# Editing an antibody Fv against a molybdopterin synthase subunit

The target was the sulfur carrier subunit of molybdopterin synthase from Cyanophyceae, a small protein that delivers sulfur during molybdenum cofactor biosynthesis.

Target sequence: MPEPISITVKLFAIYQEAYGQPEVQWQFSEGATVGAVRDRALAEHPKLEAWRDRTRLGLNLQFVADDTPLKDGDEVVLIPPVSGG

Starting antibody Fv: VH: QVQLVQSGAEVKKPGASVKVSCKASGYTFSTSYLGWFRQAPGQGLEWIGDILPTFGLTNYNEIFKGKATMTADTSTNTAYMELSSLRSEDTAVYYCSRLLSGGIADYWGQGTLVTVSS VL: DIQMTQRPDSLSASVGDRVTMSCKSSQSIYDSASGKNLLTWYQQKPGQPPKLLIYWADKLESGVPDRFSGSGSGTDFTFTISSLQPEDIATYYCQNSYTKTLTFGQGTKVEIK

Here is the predicted structure of the unmutated complex.
């Protein structure tokens, strides 16, 4: 049984507004990717789904692709744009 | 209390540069967008750009690319905007503002007058 | 970019009058993802920075008197002062934030007769 990994998620703009706080500490299964962090946020706050394709994903202060693997202690950021459309 | 306090008025000659500061307090500076705007005398408002201090992530109005450079220092909660190659038509009041989701400017600095004259 | 056109450029009214002005965008600024019209109204008094009054076209900012209101959708928006007060002398600006470039109307100046 893989041990869970613990991830710090920093929340910006609309994500921070939705959660009411600037960051959360989440656990994921070993082998999870950065995209899983966004997917969880959108599952918990479905109205944010519109921001899925406009959200940039950062890992340890670098922008990364969705399929980038997570490791225990990683810091993920979810950054939407300021404007709408 | 959210506050944005800008640096003082500047008088410059054409061709010079100016750097305006905006010191933020009362909110989380590093994870909130901060916008820059200008207003020429007797004119309306014009968006210059915005910055997300974490990562230094910037968006510029196309007409200000190469003219304005925005930076932020999260250790001092201060944003900066530098204008280069000043011309007389750059005479304006320059504002910083906090930008909420949806591009809503809910708190504004007091403004910085930049006068460019020969 | 989206152009924002305000009408009238200026108006003069008496204390207690209902004041109405319009803001028209060159294309729709309704954001289907959020379900909001991304239009903001600001008040600017001489020598002061702009002040947020209304966001999402029709939502009143906290602490703003309820004599101010906004309405409209898509491309046509209206700002109303139900009973003009002396302290409402200002220029009022609408702002689009649907597009990447944030754009403002030219302003409507309100004066007391």
């Amino acid at each position: 049984m893989p041990e869970p990994i613990s991830i710090t998620v920093k929340l910006f703009a609309i994500y921070q507004e939705a959660y009411g706080q600037p960051e959360v500490q989440w656990q994921f299964s070993e082998g999870a990717t950065v995209g899983a962090v966004r997917d969880r946020a959108l599952a918990e706050h479905p109205k944010l789904e519109a921001w899925r394709d406009r959200t940039r994903l950062g890992l340890n202060l670098q922008f990364v692709a969705d399929d980038t693997p997570l490791k225990d202690g990683d810091e993920v950021v979810l950054i939407p744009p300021v404007s709408g459309g | 209390q959210v506050q944005l306090v800008q640096s003082g008025a500047e008088v410059k000659k054409p061709g010079a540069s100016v750097k305006v500061s905006c010191k933020a307090s009362g909110y989380t500076f590093s994870t909130s967008y901060l916008g820059w705007f200008r207003q020429a005398p007797g004119q309306g408002l014009e968006w210059i750009g915005d910055i997300l201090p974490t990562f230094g992530l910037t968006n510029y109005n196309e007409i200000f690319k190469g003219k304005a450079t925005m930076t932020a220092d999260t250790s001092t909660n201060t944003a900066y905007m530098e204008l280069s190659s000043l011309r007389s038509e750059d005479t304006a009041v320059y504002y910083c503002s906090r930008l909420l989701s949806g591009g809503i400017a809910d708190y504004w600095g007091q403004g910085t007058l930049v006068t460019v004259s020969s | 970019d989206i152009q924002m056109t305000q009408r009238p450029d200026s108006l003069s009214a008496s204390v207690g009058d209902r004041v109405t002005m319009s803001c028209k965008s060159s294309q729709s600024i309704y954001d289907s993802a959020s379900g909001k019209n991304l239009l903001t109204w600001y008040q600017q008094k001489p020598g002061q920075p702009p002040k947020l009054l209304i966001y999402w076209a029709d939502k009143l900012e906290s602490g703003v008197p309820d004599r101010f209101s906004g309405s409209g959708s898509g491309t046509d928006f209206t700002f109303t002062i139900s009973s003009l007060q002396p302290e409402d002398i200002a220029t009022y600006y609408c702002q689009n934030s649907y597009t990447k470039t944030l754009t403002f109307g030219q302003g409507t100046k309100v004066e007391i007769k």

The site included a hydrophobic patch around Phe12 and Ile79, helical residues such as Gln16, Ala50, Trp51 and Arg54, and the C-terminal tail from Pro80 to Gly85. Binder residues carry the prefix H: (heavy chain) or L: (light chain), target residues carry none, and numbering is sequential along each chain. All structures and effects on binding were computed rather than measured. Each design was made from, and compared with, the best one so far, called the template.

## 1. H:L52F, H:T54I and L:K100D

With these three edits, the modelled interface deteriorated. In CDR-H2, H:Leu52 had packed against Phe12 and Ile79, and H:Thr54 against Phe12, while L:Lys100 had only grazed Ser83. Larger side chains may have crowded Phe12, but the variant could not be placed reliably, so its contacts were unknown.

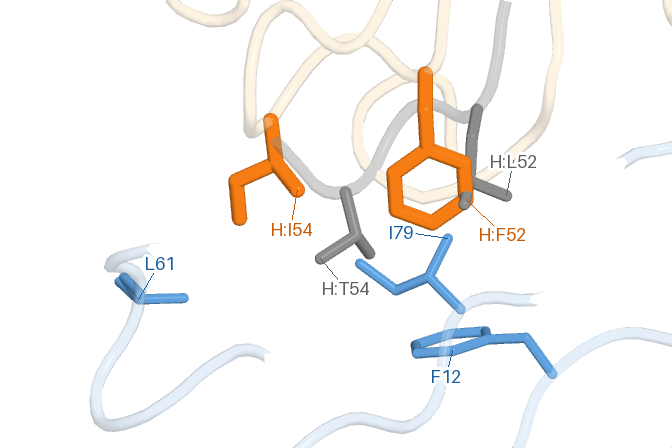
H:L52F and H:T54I near Phe12, Leu61 and Ile79, with old side chains gray, new ones orange and target residues blue. Only one of the repeated predictions is pictured each time, with dashes for its possible hydrogen bonds; the discussion ignores those that don't recur across predictions.

## 2. H:L99S, H:L100R and H:S101P

Rewriting this stretch of CDR-H3 made the modelled interface deteriorate sharply. H:Leu99 had rested on Val82, H:Leu100 had brushed Glu17 and Val82, and H:Ser101 had packed against Ile14 while hydrogen-bonding to its backbone and to Glu17. No dependable pose emerged. Losing two hydrophobic side chains or the serine's hydrogen-bond donors could have contributed.

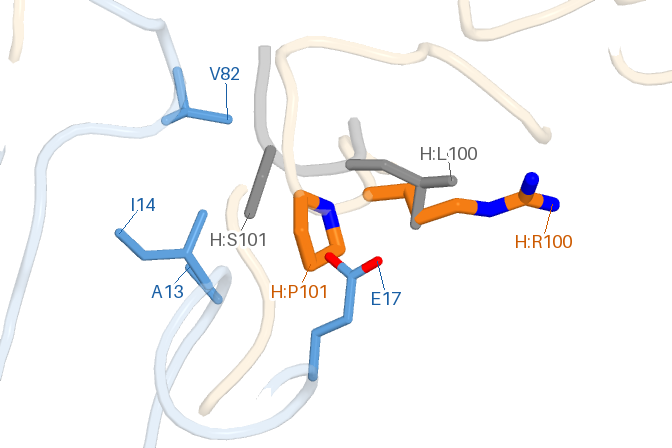
H:S101P and H:L100R beside Ala13, Ile14, Glu17 and Val82.

## 3. H:L52I, H:F55Y and H:L99I

The modelled interface deteriorated under these conservative edits. H:Phe55 had lain against Leu61, Phe63, Val77 and Ile79, a nonpolar setting that might not suit a tyrosine hydroxyl. The isoleucines moved branching closer to the backbone where the leucines had met Phe12, Ile79 and Val82. The new pose was too uncertain to distinguish these explanations.

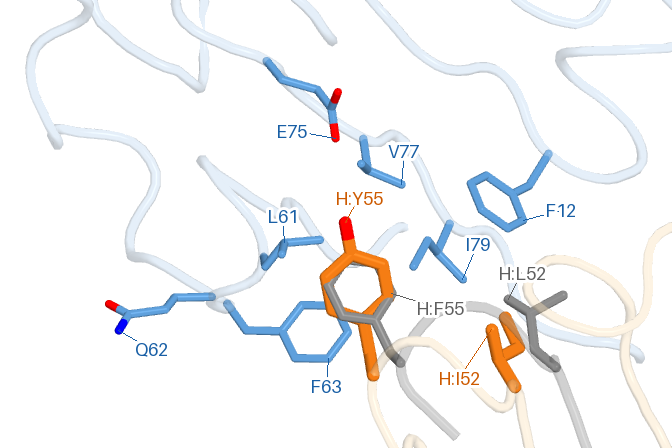
H:F55Y and H:L52I with target residues including Phe12, Leu61, Phe63 and Ile79.

## 4. H:T31V, H:D50V and H:S101P

This combination also caused the modelled interface to deteriorate. H:Thr31 had packed against Phe12 and hydrogen-bonded to Gln16; valine has a similar shape but no hydroxyl. H:Asp50 had scarcely reached Val82, and proline again removed the donors of H:Ser101. Lost polar bonding was a plausible cause, although there was no trustworthy pose to confirm it.

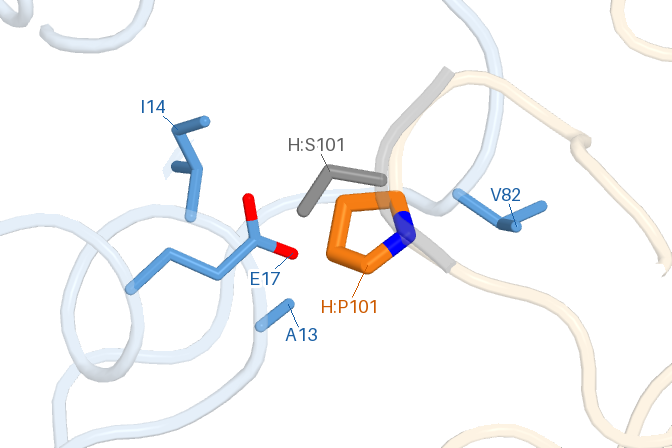
H:S101P laid onto the template's pose, near Ala13, Ile14, Glu17 and Val82.

## 5. H:S101L, L:D31E and L:T99S

Here the modelled interface deteriorated severely. A leucine side chain could not reproduce the hydrogen bonding of H:Ser101 around Ile14 and Glu17. L:Asp31 had lightly touched Arg54, Gly84 and Gly85, and L:Thr99 had skimmed Ser83. The new contacts were unresolved, and no single edit could be blamed.

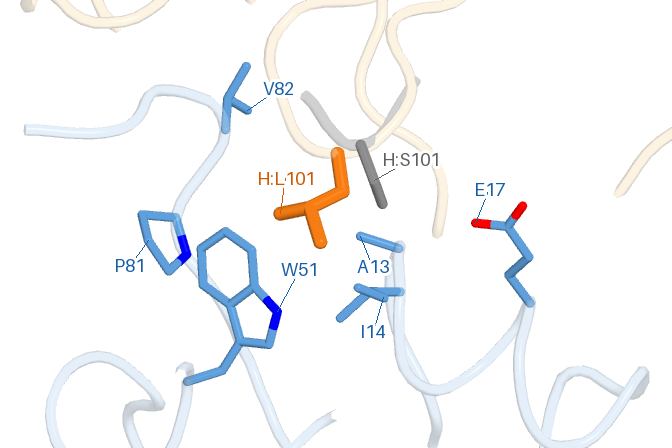
H:S101L among target residues including Ile14, Glu17, Trp51 and Val82.

## 6. H:Y33I, H:D50S and H:G103L

A large deterioration of the modelled interface followed these edits. H:Tyr33 had packed against Ala13, Pro81 and Val82 and hydrogen-bonded to the Pro80 backbone. H:Gly103 had bonded backbone to backbone with Val82, which H:Asp50 only grazed. The variant had no reliable placement, but removing the tyrosine and adding bulk beside the tail may both have disturbed the fit.

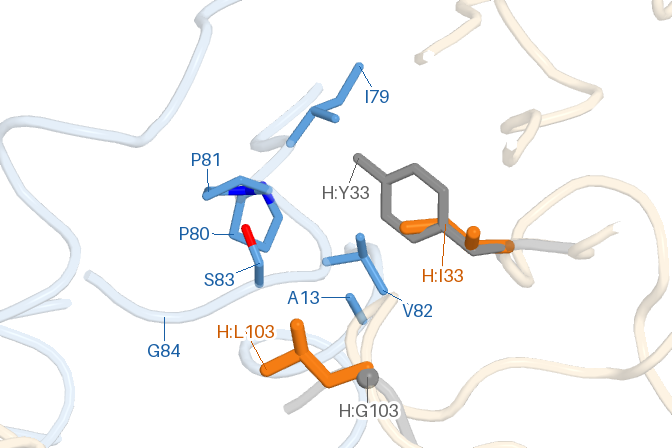
H:Y33I and H:G103L laid onto the template's pose, beside Ala13 and Ile79 through Gly84.

## 7. H:L52V

This single edit made the modelled interface deteriorate. Valine is one carbon shorter than leucine and may have reached Phe12 and Ile79 less well, though its contacts could not be established. Since phenylalanine and isoleucine had also appeared in poorer designs, leucine's shape seemed to matter beyond its hydrophobicity.

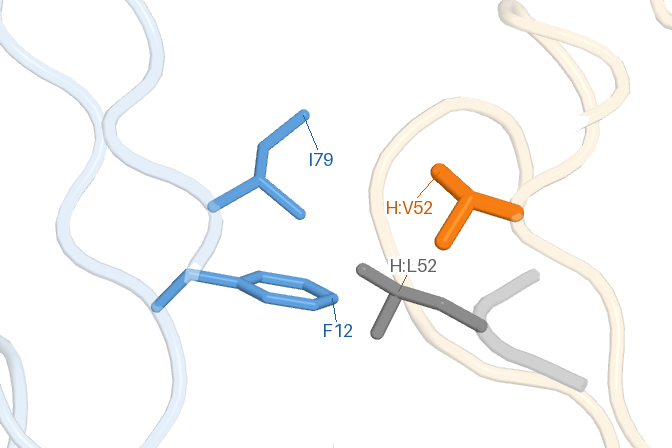
H:L52V next to Phe12 and Ile79.

## 8. H:G102A

Adding one methyl group caused the modelled interface to deteriorate. H:Gly102 had formed a backbone hydrogen bond with Val82, and the alanine variant gave no credible pose. Glycine can adopt backbone angles that other residues disfavor, so the loop may have needed that freedom to meet the tail.

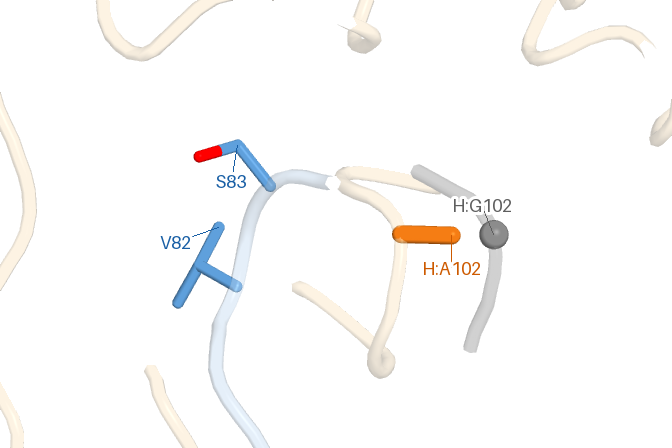
H:G102A beside Val82 and Ser83.

## 9. H:T54D, H:L99I and H:G102S

The modelled interface deteriorated again, leaving the starting design as the template. Aspartate put a charge where H:Thr54 had touched Phe12, isoleucine reshaped the side chain that had met Val82, and serine replaced a glycine bonded to that valine's backbone. Each was a possible cost, but the new pose was unclear.

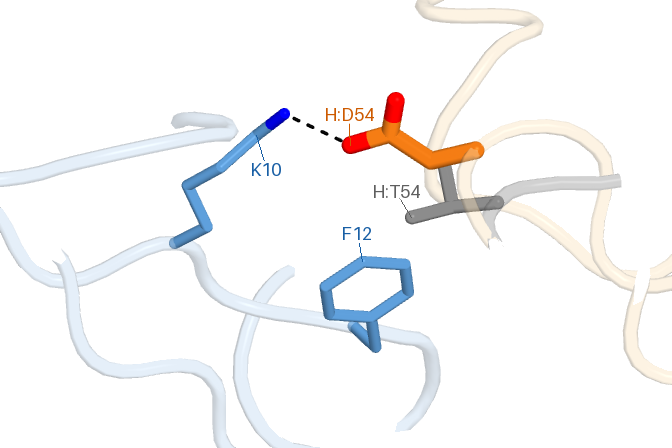
H:T54D near Lys10 and Phe12.

## 10. H:F55L, L:A33P and L:S34T

Together these edits improved the modelled interface, and all three entered the template. H:Leu55 kept the Ile79 contact and exchanged Leu61, Phe63 and Val77 for Phe12. In CDR-L1, L:Pro33 packed against Arg54, whereas alanine had met Ala50. L:Thr34 now reached Ala50, where serine had made no consistent contact.

Elsewhere, H:Ser101 gained packing with Trp51 and lost its hydrogen bond to Glu17. Broader coverage of the helical surface around Ala50 may have helped, but the credit belonged to the combination.

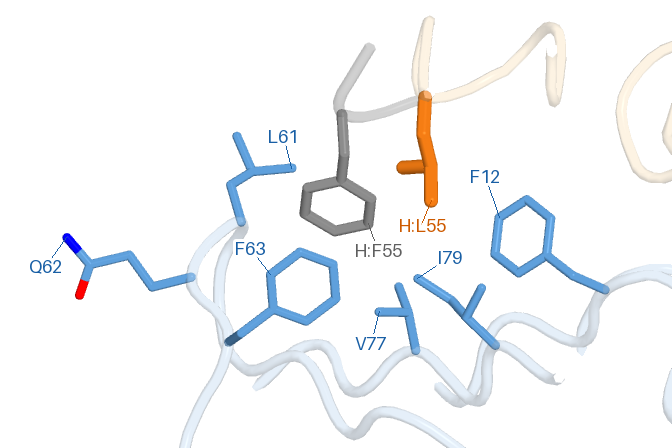
H:F55L with Phe12, Leu61, Gln62, Phe63, Val77 and Ile79.

## 11. H:L57V, H:G102P and L:D31Y

Against the new template, these edits made the modelled interface deteriorate greatly. L:Asp31 had by now formed a salt bridge with Arg54, which neutral tyrosine could not keep. Proline constrained the backbone where H:Gly102 had bonded to Val82, while H:Leu57 had only brushed Arg56 and Ile79. The lost charge and stiffened loop were likely costs, although the variant's placement was uncertain.

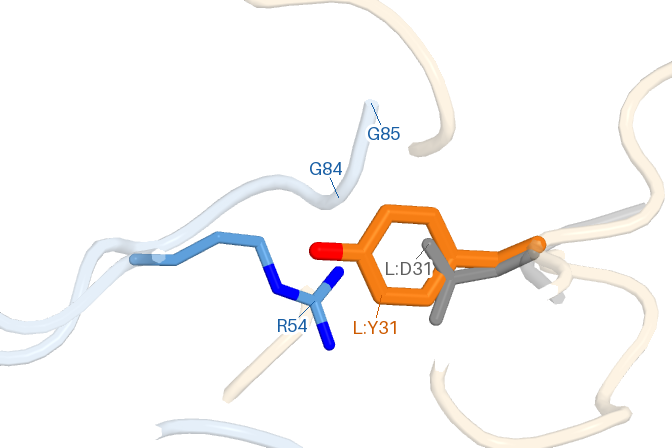
L:D31Y laid onto the template's pose, near Arg54, Gly84 and Gly85.

## 12. L:K100E

Reversing this charge left the modelled interface essentially unchanged, and the edit was not kept. Lysine and glutamate both made only glancing contact with Ser83, suggesting that charge mattered little at this peripheral position.

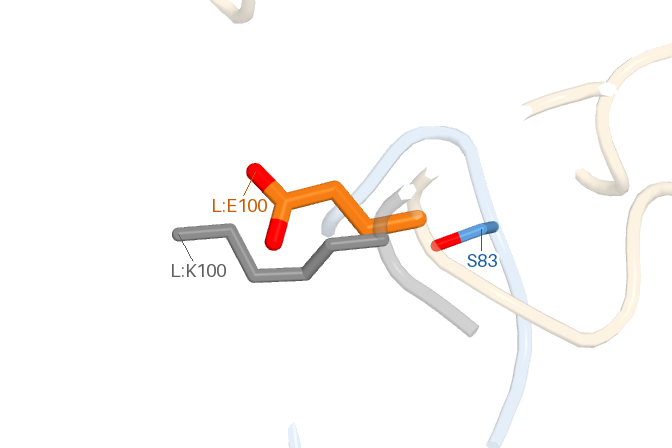
L:K100E beside Ser83.

## 13. H:S32Q

The modelled interface improved with this CDR-H1 edit, which joined the template. H:Ser32 had hardly touched Gln16, whereas H:Gln32 hydrogen-bonded to it. The longer side chain probably carried its amide across a gap that serine could not span.

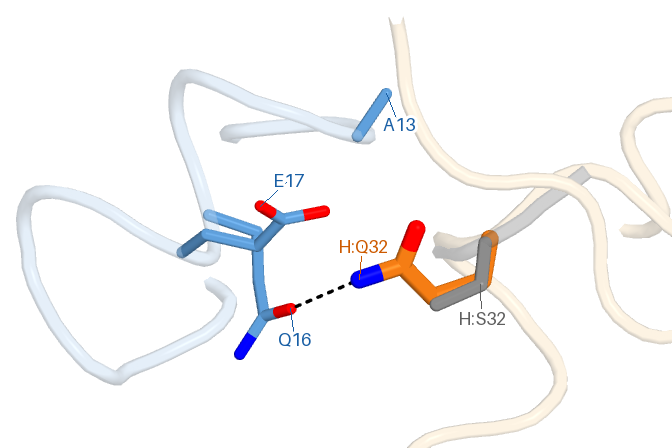
H:S32Q near Ala13, Gln16 and Glu17.

## 14. H:G102W

With tryptophan here, the modelled interface deteriorated sharply. H:Trp102 kept the backbone bond to Val82 and added packing against Ile14 and Trp51, but L:Pro33 lost its contact with Arg54. The large ring may have shifted the binder. Since even alanine had been unfavorable, a need for glycine's compactness or flexibility was the simpler inference.

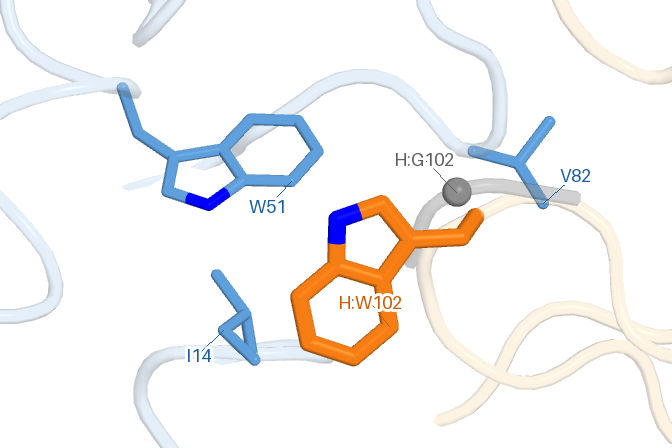
H:G102W with Ile14, Trp51 and Val82.

## 15. L:P33A, L:T34S and L:K100M

These edits, two of them reversions, made the modelled interface deteriorate markedly. L:Pro33 had packed against Ala50 and Arg54, and L:Thr34 against Ala50 and Trp51; their smaller replacements kept only faint contacts. L:Tyr98 also lost a backbone hydrogen bond to Gly84. L:Met100 grazed Ser83 just as lysine had, so the CDR-L1 pair was the likelier cause, though it was not tested separately.

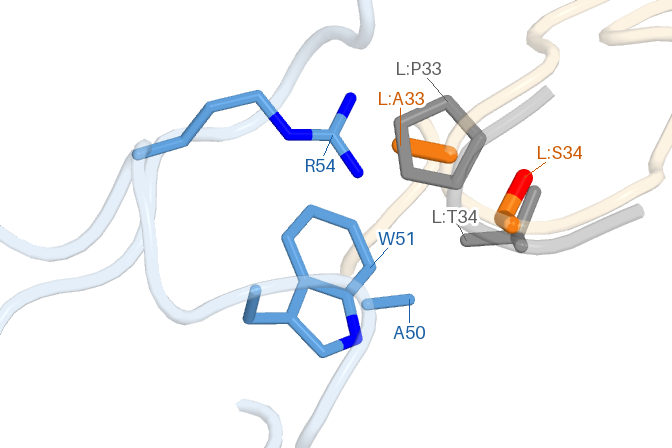
L:T34S and L:P33A beside Ala50, Trp51 and Arg54.

## 16. H:S101P

On its own, this edit produced a large deterioration of the modelled interface. Proline packed against Ile14 and Trp51 as serine had, so the contacts did not explain the result. Leucine had also appeared here in a much poorer design, hinting that a small polar residue suited this position.

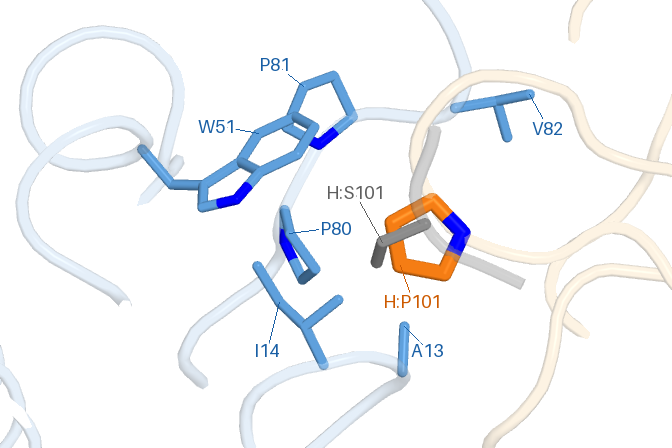
H:S101P among Ala13, Ile14, Trp51 and Pro80 through Val82.

## The best design and what the target favored

Design 13 was the best overall, carrying H:S32Q, H:F55L, L:A33P and L:S34T. Its modelled interface improved greatly over the start, although confidence in that interface was moderate.

Final sequence: VH: QVQLVQSGAEVKKPGASVKVSCKASGYTFSTQYLGWFRQAPGQGLEWIGDILPTLGLTNYNEIFKGKATMTADTSTNTAYMELSSLRSEDTAVYYCSRLLSGGIADYWGQGTLVTVSS VL: DIQMTQRPDSLSASVGDRVTMSCKSSQSIYDSPTGKNLLTWYQQKPGQPPKLLIYWADKLESGVPDRFSGSGSGTDFTFTISSLQPEDIATYYCQNSYTKTLTFGQGTKVEIK

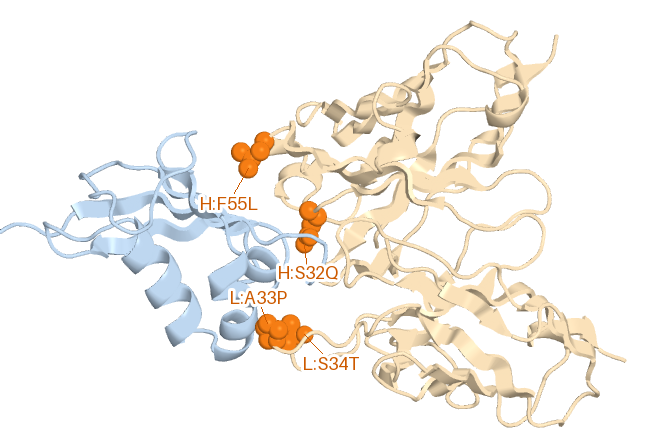
The whole final complex, with the target pale blue, the binder pale orange and side chains that differ from the start as orange spheres.

At Phe12 and Ile79, the predictions favored uncharged, well-fitting side chains, supplied by H:Thr31, H:Leu52, H:Thr54 and H:Leu55. Beside them, they favored a polar residue long enough to reach Gln16, as H:Gln32 was. Around Ala50, Trp51 and Arg54, the preferred arrangement combined compact packing from L:Pro33 and L:Thr34, a negative charge at L:Asp31, and the small H:Ser101 against Ile14 and Trp51. The tail was held by the aromatic H:Tyr33 and by backbone hydrogen bonds from H:Gly102, H:Gly103, L:Ser97 and L:Tyr98.

The clearest predicted costs came from shortening H:Leu52, replacing H:Gly102 and putting proline in place of H:Ser101. Combined edits also cautioned against trimming the CDR-L1 pair or removing H:Tyr33 or L:Asp31. Overall, the predictions favored extending contact from CDR-H1 and CDR-L1 while leaving the small residues of CDR-H3 intact.